The target was the N-terminal region of a bacterial MaoC-like dehydratase domain-containing protein.

Target sequence: MVNTSRFIHELEPGDECAPLNYSVSAELNQQFLFAQEDFDKCYIEEINGRPPLVHPTILLQMAADTRSPSYKLAPGTGSILAKADEEFLQPVTIGTPLTVNWRVTGTYEKRGRHYHVMVAETTNDQGALVFRRTLHLTFNRRQRS

Starting minibinder sequence: MWDDIRVRLELDDGRVAIYASRGGEEYPVFVIDFDDDLDDDDLFELNEYFRFIYRLATGRVLVKFRERDRERER

A model of the two together, with the target as the first chain:
Amino acid sequence: MVNTSRFIHELEPGDECAPLNYSVSAELNQQFLFAQEDFDKCYIEEINGRPPLVHPTILLQMAADTRSPSYKLAPGTGSILAKADEEFLQPVTIGTPLTVNWRVTGTYEKRGRHYHVMVAETTNDQGALVFRRTLHLTFNRRQRS
Amino acid sequence: MWDDIRVRLELDDGRVAIYASRGGEEYPVFVIDFDDDLDDDDLFELNEYFRFIYRLATGRVLVKFRERDRERER
Repeated sequence: MVNTSRFIHELEPGDECAPLNYSVSAELNQQFLFAQEDFDKCYIEEINGRPPLVHPTILLQMAADTRSPSYKLAPGTGSILAKADEEFLQPVTIGTPLTVNWRVTGTYEKRGRHYHVMVAETTNDQGALVFRRTLHLTFNRRQRS
Repeated sequence: MWDDIRVRLELDDGRVAIYASRGGEEYPVFVIDFDDDLDDDDLFELNEYFRFIYRLATGRVLVKFRERDRERER
């Protein structure tokens, strides 16, 4: 049920977006350290042969719905992130291969808006879940009175 | 170090709120209240700023809990 042709708003519960495979370079990590003004040595130094840790906000950025290779927004529509929840489950080191999987888990109506609930799960190369994000998104057209 | 940390965003019409929790206890980190509810045009225009603030707030929460962990190890 992996989608490669439909607009994001056309997905139904049980449908998946195309997965993303990535790893974090030291250079990308450094960019986020500067953006966050967080230069803790755990993100910079190798300790006992272990590569430095990935700044966890990278996991959040790379789990955005827009990062899926199949993301496609219908013309004339916008995207609103109205609710999100993220869980940081275990640390990740620079260079570790990661996979992000997105799935639509539900839809609902609230105050005239149609929402898609999506779960993004990031796993490491041993299959362990390192990060989970739940997104509540609406893709309505801009309205004018 | 980061295990059991949750950060959540809730955009209600008229309010943007970010909460953090560890082990189930939740506290507000960032709240903006607007005078009036935001309409869809306002929400579309501002949503990228709310996503940016959310990422920064998440980073600050992570620093806070790391500092608490290190204090408890003393």

All structures and binding outcomes here were computed, and none was measured.

The first mutant combined Asp13Asn, Phe44Glu, Asn47His and Leu56Phe. In the binder's first helix, Phe44 had rested on target residues including Ile80 and Arg142, while Asn47 hydrogen-bonded to the backbone of target Leu81. The changes were predicted to weaken binding greatly. No reliable complex emerged, so the cause could not be traced.

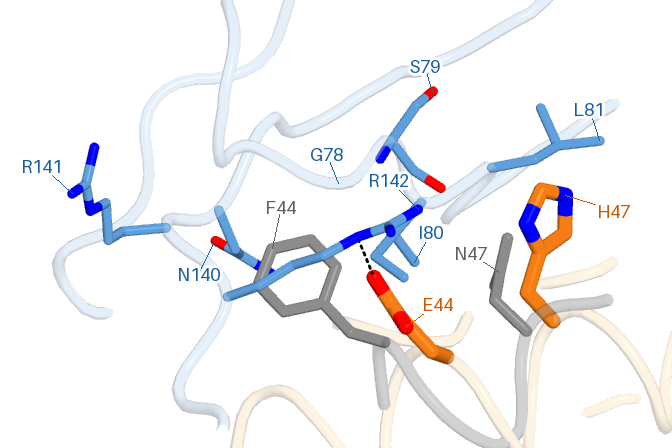
Phe44Glu and Asn47His beside target Ile80, Leu81 and Arg142, with old side chains gray, new ones orange and target residues blue. Only one of the repeated predictions is pictured each time, with dashes for its possible hydrogen bonds; the text follows the consensus of the predictions, so the two can differ.

Leu9Val, Asp13Asn, Leu43Ala and Arg55Leu came next. Binder Leu9, in the first strand, had touched target Leu81, and binder Leu43 had touched target Ile80. This mutant behaved in the model as a severely compromised binder, with no dependable placement. Shortening both leucines may have removed useful nonpolar packing.

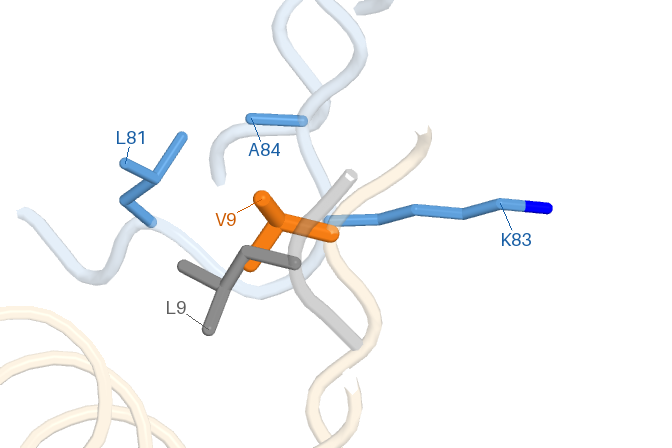
Leu9Val overlaid on the earlier pose, near target Leu81, Lys83 and Ala84.

Asp4Asn and Leu9Tyr both lay in the first strand, where Asp4 had grazed target Phe88 and Leu9 paired its backbone with target Ala84. If tested, the pair would be expected to come out ahead of the starting design, and it became the best design so far. Tyr9 kept the pairing and extended its packing to target Ala82 and Lys83, while Asn4 remained peripheral. The broader ring was the likelier contributor, though it was not tried alone.

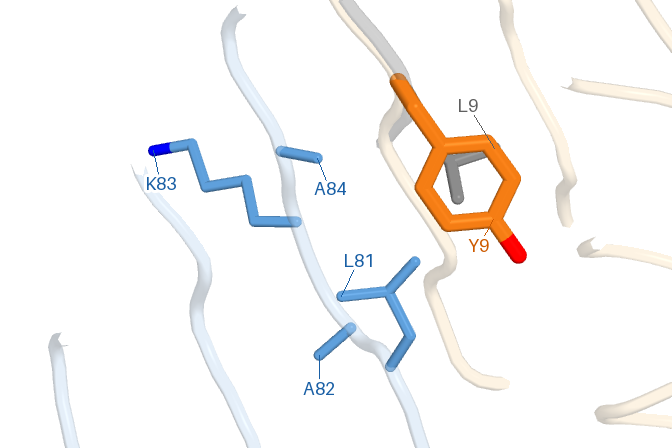
Leu9Tyr against target Leu81, Ala82, Lys83 and Ala84.

Asp3Leu, Tyr9Trp, Leu43Glu and Arg60Ser altered that new tyrosine, the leucine on target Ile80, and an arginine bonded to the backbone of target Gln36. The set was predicted to be strongly unfavorable for binding. Trp9 still packed along the target strand, but Ser60 lost the hydrogen bond. Glu43 formed a salt bridge with target Arg113 as binder Asp40 lost its own, so placing a charge against nonpolar Ile80 may have bought little.

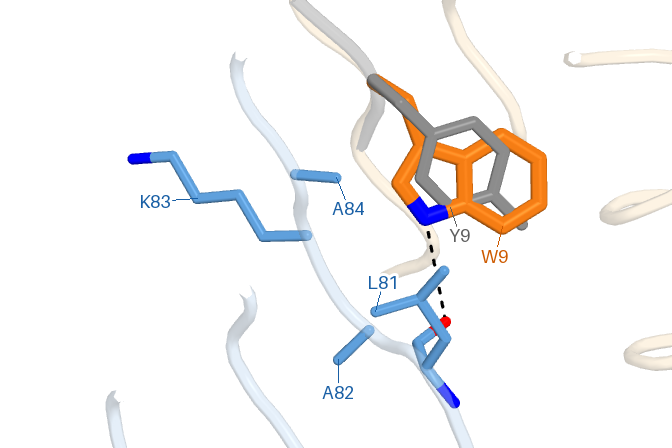
Tyr9Trp beside target Leu81 through Ala84.

Another mutant carried Arg6Tyr, Leu38Val, Leu43Ala and Leu56Tyr. Binder Arg6 had formed salt bridges with target Asp85 and Glu87, and Leu43 again supplied the packing on target Ile80. Against the best design so far, the computed outcome was a large loss. Tyr6 gave up the salt bridges and Ala43 lost steady contact, which a new hydrogen bond from Tyr56 to target Glu37 apparently could not offset.

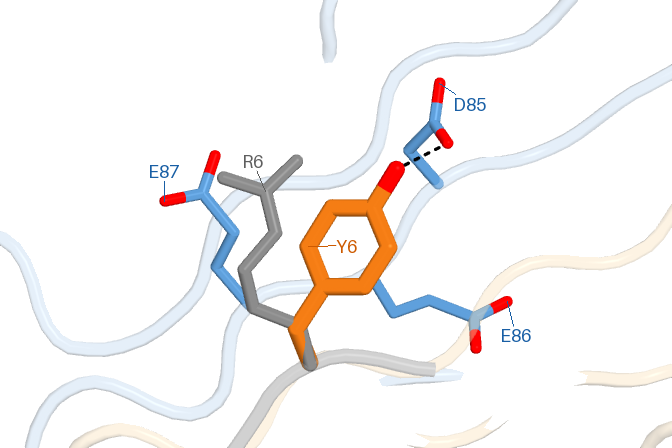
Arg6Tyr near target Asp85, Glu86 and Glu87.

Arg6Phe, Val7Ser, Glu10Val and Arg55Lys mainly altered the strand, where Val7 paired with target Glu86 and Glu10 touched target Lys83. Binder Arg55 had hydrogen-bonded to target Gln61. Together they sharply weakened predicted binding, and the complex was left uncertain. Possibly phenylalanine suited the acidic patch poorly and serine supported the strand less well than valine.

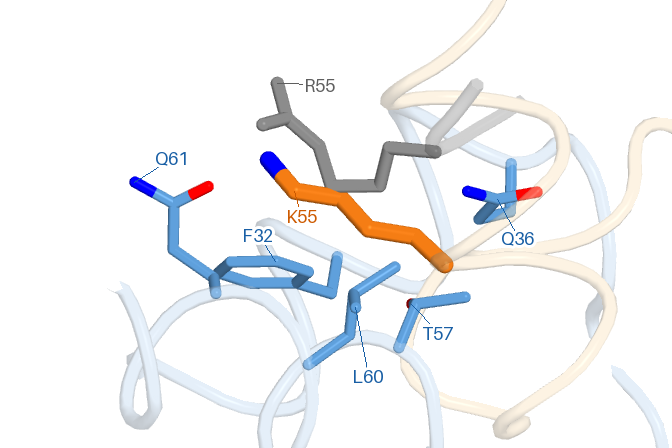
Arg55Lys overlaid on the earlier pose, near target Gln36, Leu60 and Gln61.

Tyr9Ile and Leu62Phe replaced the ring spanning target Leu81 to Lys83 and a helix residue resting on target Pro56 and Phe88. The mutant was modelled as a compromised binder. Phe62 kept the same partners, whereas Ile9 no longer reached target Ala82 or Lys83, suggesting that the tyrosine's coverage mattered.

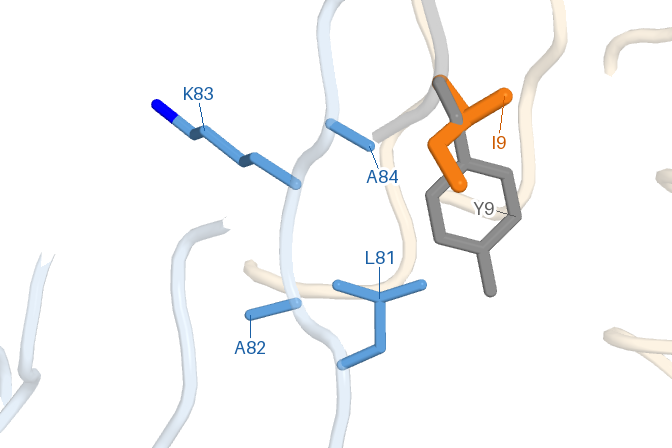
Tyr9Ile alongside target Leu81 through Ala84.

Leu11Asn, Asp12Val, Asp13Met and Arg55Val followed. Binder Leu11 had packed on target Ala82, while the aspartates formed salt bridges in the basic patch of target Arg111 and Arg113. In a test, this mutant would be expected to trail the best design so far. Those bridges disappeared, Asn11 retained only backbone pairing, and Val55 lost the hydrogen bond to target Gln61. New nonpolar contacts seemingly fell short of replacing them.

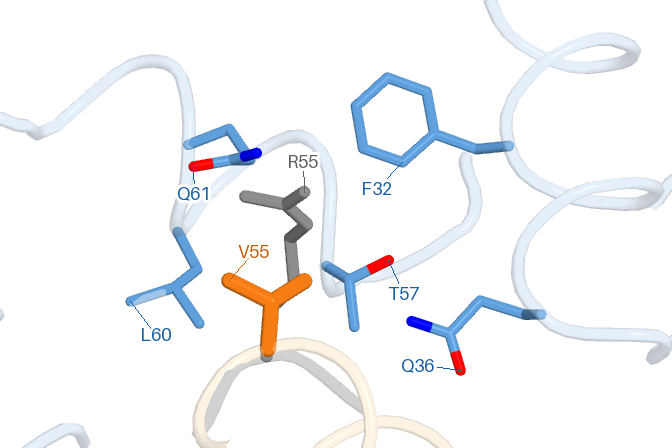
Arg55Val near target Gln36, Thr57 and Gln61.

Asp13Trp and Arg55Gln revisited the loop residue bridging to target Arg111 and Arg113 and the helix residue bonded to target Gln61. The pair was predicted to be roughly neutral for binding and was not kept. Trp13 packed on target Ile80, Arg113 and Thr138, while Gln55 touched target Thr57 and Leu60 and kept its backbone bond to target Gln36. Added packing may have balanced the lost polar contacts.

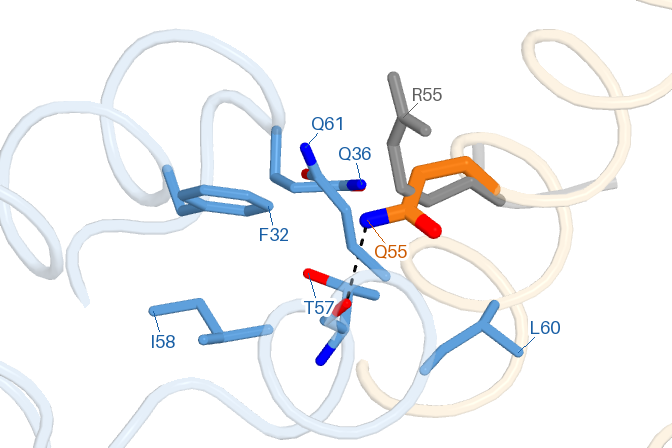
Arg55Gln among target Gln36, Thr57, Leu60 and Gln61.

Pro28Leu, Asp40Ala, Asp42Glu and Leu62Phe were made together. Binder Asp40 had bridged to target Arg113 and Leu62 had touched target Pro56 and Phe88, while the others had no lasting contact. The predicted outcome relative to the best design so far was a gain, and all four were carried forward. Ala40 touched target Gln143, and Phe62 kept its partners. The contacts did not clearly explain the gain, although alanine's preference for helices or a snugger aromatic fit might have helped.

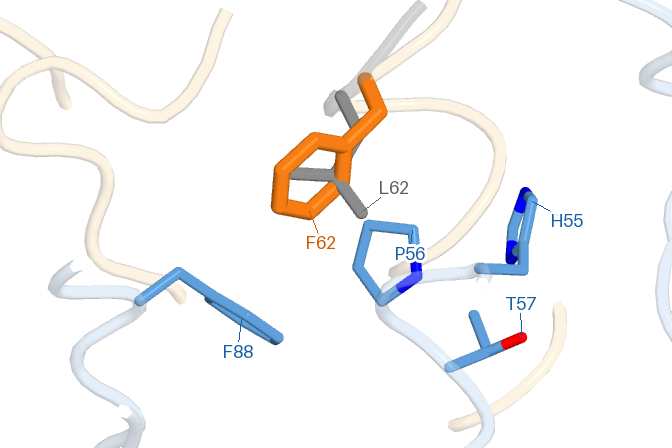
Leu62Phe beside target Pro56 and Phe88.

Arg6Lys, Leu11Glu, Leu43Asn and Arg55Met affected side chains that had contacted target Asp85, Ala82, Ile80 and Gln61, respectively. They weakened computed binding drastically, leaving no trustworthy arrangement. Polar replacements for both leucines probably suited their nonpolar partners badly.

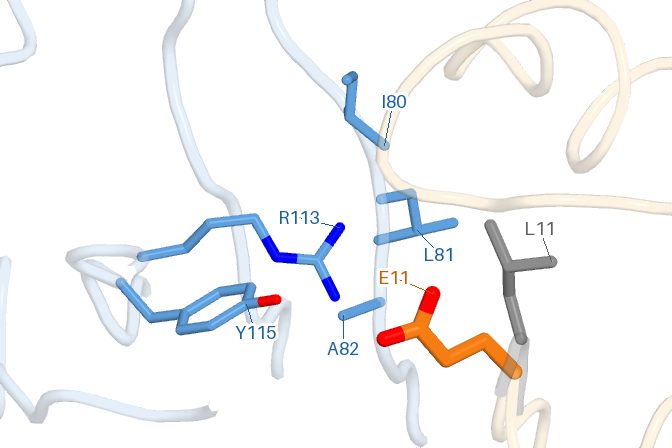
Leu11Glu near target Ile80, Ala82 and Arg113.

Phe44Tyr, Asn47Leu, Arg51Tyr and Thr58Tyr ran along the helix. The first three positions had contacted target Gly78 to Leu81, and Thr58 had sat among target Thr57, Leu60 and Phe88. The mutant behaved as a much poorer binder in the prediction. Tyr44 touched only target Arg142, Leu47 could not hydrogen-bond to target Leu81, and Tyr51 lost its hold. Tyr58 bonded to target Glu86, but neighboring binder packing was lost, suggesting that the rings disturbed the helix's seating.

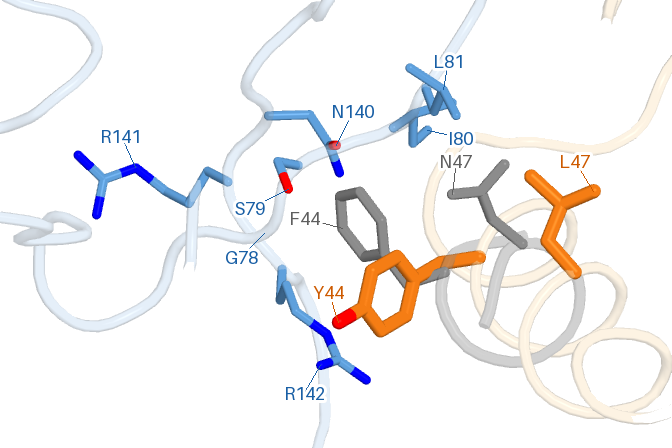
Phe44Tyr and Asn47Leu near target Ile80, Leu81 and Arg142.

Arg8Trp, Leu43Phe, Asn47Ile and Arg70Ala replaced two arginines then in only light contact and two residues on target Ile80. Testing would be expected to place this mutant far behind the best design so far. Its placement was unresolved, but isoleucine could not have reproduced the side-chain hydrogen bond from binder Asn47 to target Leu81.

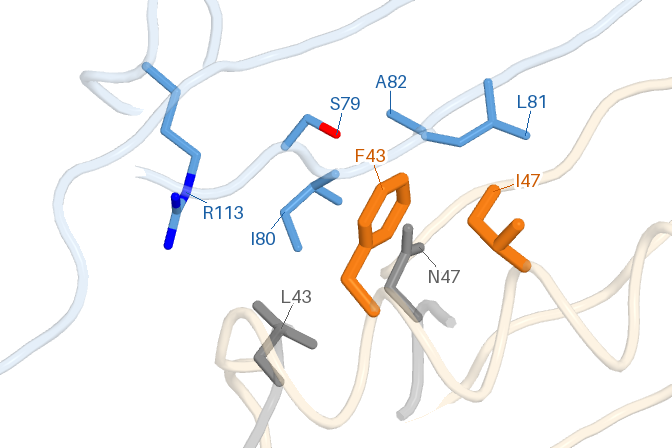
Asn47Ile and Leu43Phe overlaid on the earlier pose, near target Ile80 and Leu81.

Arg8Pro, Glu10Gly, Tyr54Phe and Phe62His touched both strand and helix. Binder Tyr54 had hydrogen-bonded to target Glu86, and Phe62 had rested on target Pro56 and Phe88. The combination was modelled as highly unfavorable for binding and gave no credible complex. Proline and glycine tend to destabilize strands, and Phe54 lacked the bonding hydroxyl, so several causes were plausible.

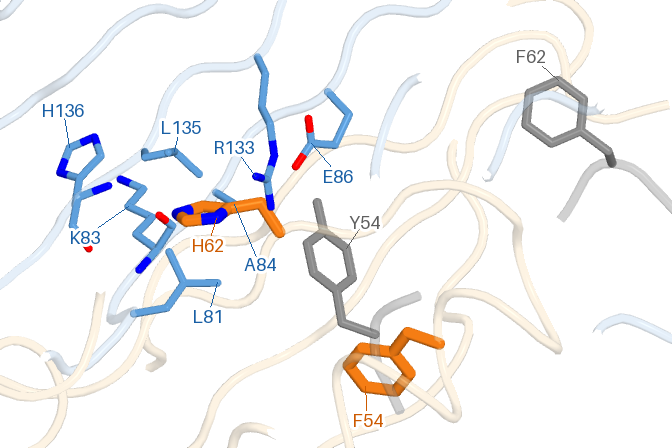
Tyr54Phe and Phe62His overlaid on the earlier pose, with target Ala84, Glu86 and Arg133 among the residues drawn.

Trp2Leu, Ile5Val, Phe44Glu and Thr58Val came next. Binder Trp2, Ile5 and Thr58 had all contacted target Phe88, and Phe44 had lain against target Ile80, Asn140 and Arg142. Compared with the best design so far, the computed result was a gain, and all four were kept. Glu44 formed a salt bridge with target Arg142 and a hydrogen bond with target Asn140, while binder Asp39 gained a bridge to target Arg144. Both valines packed on target Phe88, and Leu2 made only light contact. Charge matching probably contributed, though Phe44Glu had also appeared in the much weaker first prediction, so its context mattered.

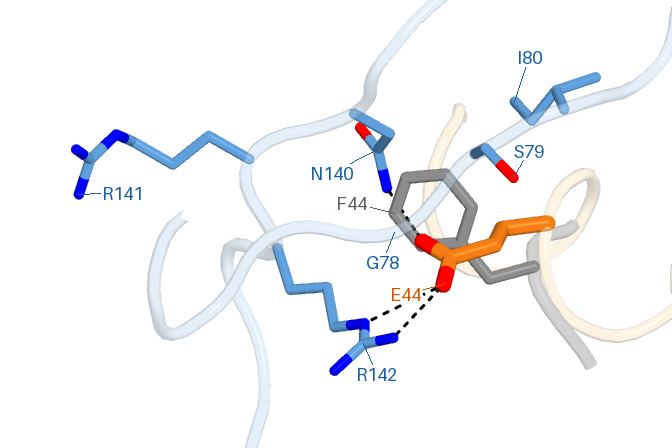
Phe44Glu beside target Ile80, Asn140 and Arg142.

Asp3Arg, Asp39Thr, Arg51Gln and Lys64Tyr were then combined. Binder Asp3 had brushed target Phe88 to Pro91, Asp39 had bridged to target Arg144, and Arg51 had bonded to target Ser79. The changes left predicted binding essentially unchanged and were dropped. Both polar links vanished, perhaps offset by Arg3 packing on target Gln90 and Pro91.

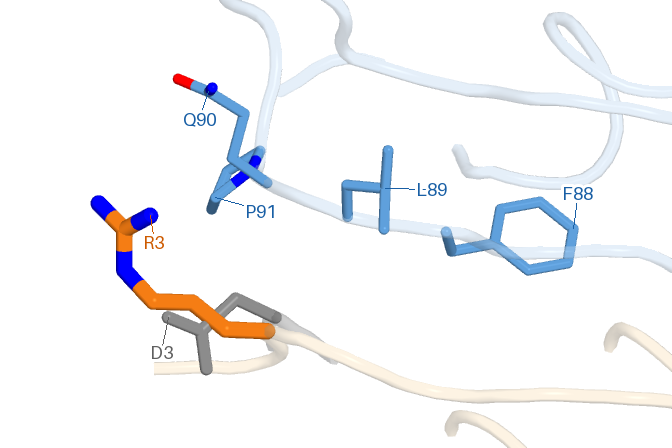
Asp3Arg near target Phe88, Leu89, Gln90 and Pro91.

Val7Arg and Arg66His replaced a strand residue paired with target Glu86 and a helix residue bridging to target Asp38 and Asp40. The model treated this mutant as a badly compromised binder and could not place it reliably. Arginine may have crowded the strand pairing, while the shorter, mostly uncharged histidine was a poor substitute in those salt bridges.

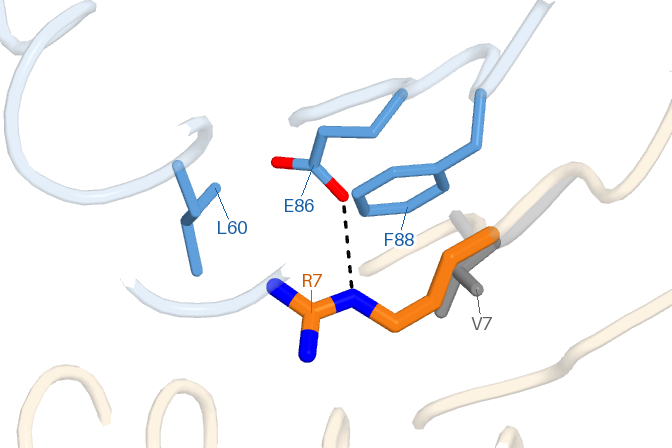
Val7Arg near target Leu60, Glu86 and Phe88.

Ala40Asn, Glu44Lys, Val58Asn and Phe62Leu altered a residue skimming target Arg113, the glutamate bridging to target Arg142, and two side chains on target Phe88. If tested, the mutant would be expected to fall far below the best design so far. Lys44 put a positive charge next to target Arg142, binder Asp39 lost its bridge to target Arg144, and polar Asn58 faced target Leu60 and Phe88. Repulsion and poorer nonpolar packing were the likely reasons.

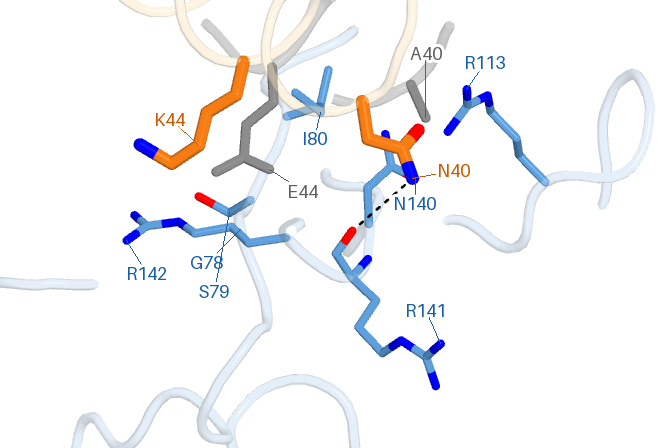
Glu44Lys and Ala40Asn near target Arg113, Asn140 and Arg142.

The best design overall carried Trp2Leu, Asp4Asn, Ile5Val, Leu9Tyr, Pro28Leu, Asp40Ala, Asp42Glu, Phe44Glu, Thr58Val and Leu62Phe. It was predicted to bind far better than the starting design, with a confidently modelled interface.

Final sequence: MLDNVRVRYELDDGRVAIYASRGGEEYLVFVIDFDDDLDADELEELNEYFRFIYRLAVGRVFVKFRERDRERER

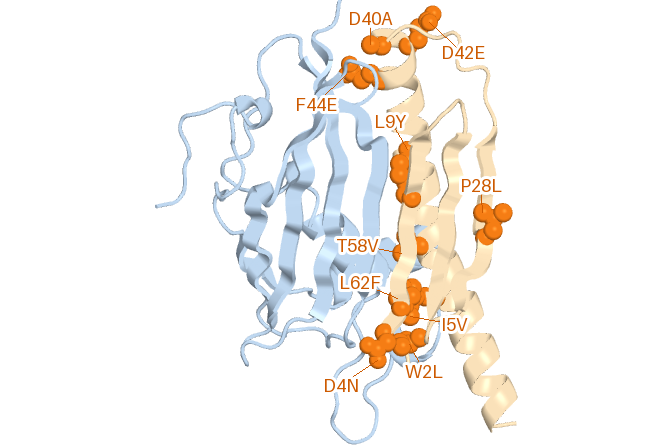
The final complex, with the target pale blue, the binder pale orange and side chains differing from the start as orange spheres.

For this target, the predictions favored a binder strand, residues 4 to 11, paired with target Ala82 to Phe88, and a helix packed alongside. The strand did best with Arg6 facing target Asp85, small nonpolar Val7, aromatic Tyr9 and nonpolar Leu11. On the helix, the preferred arrangement had Leu43 on target Ile80, Asn47 and Tyr54 hydrogen-bonding to target Leu81 and Glu86, and nonpolar Val58 and Phe62 against target Phe88. Charges were best matched locally, with binder Asp12 facing target Lys110 and Arg111, binder Glu44 facing target Arg142, and binder Arg66 facing target Asp38 and Asp40.

The predictions argued against proline or glycine in the pairing strand, polar replacements at binder positions 11 and 43, losing Asn47, and a positive charge at binder position 44. Because every mutant combined changes, these preferences remained inferences about individual positions.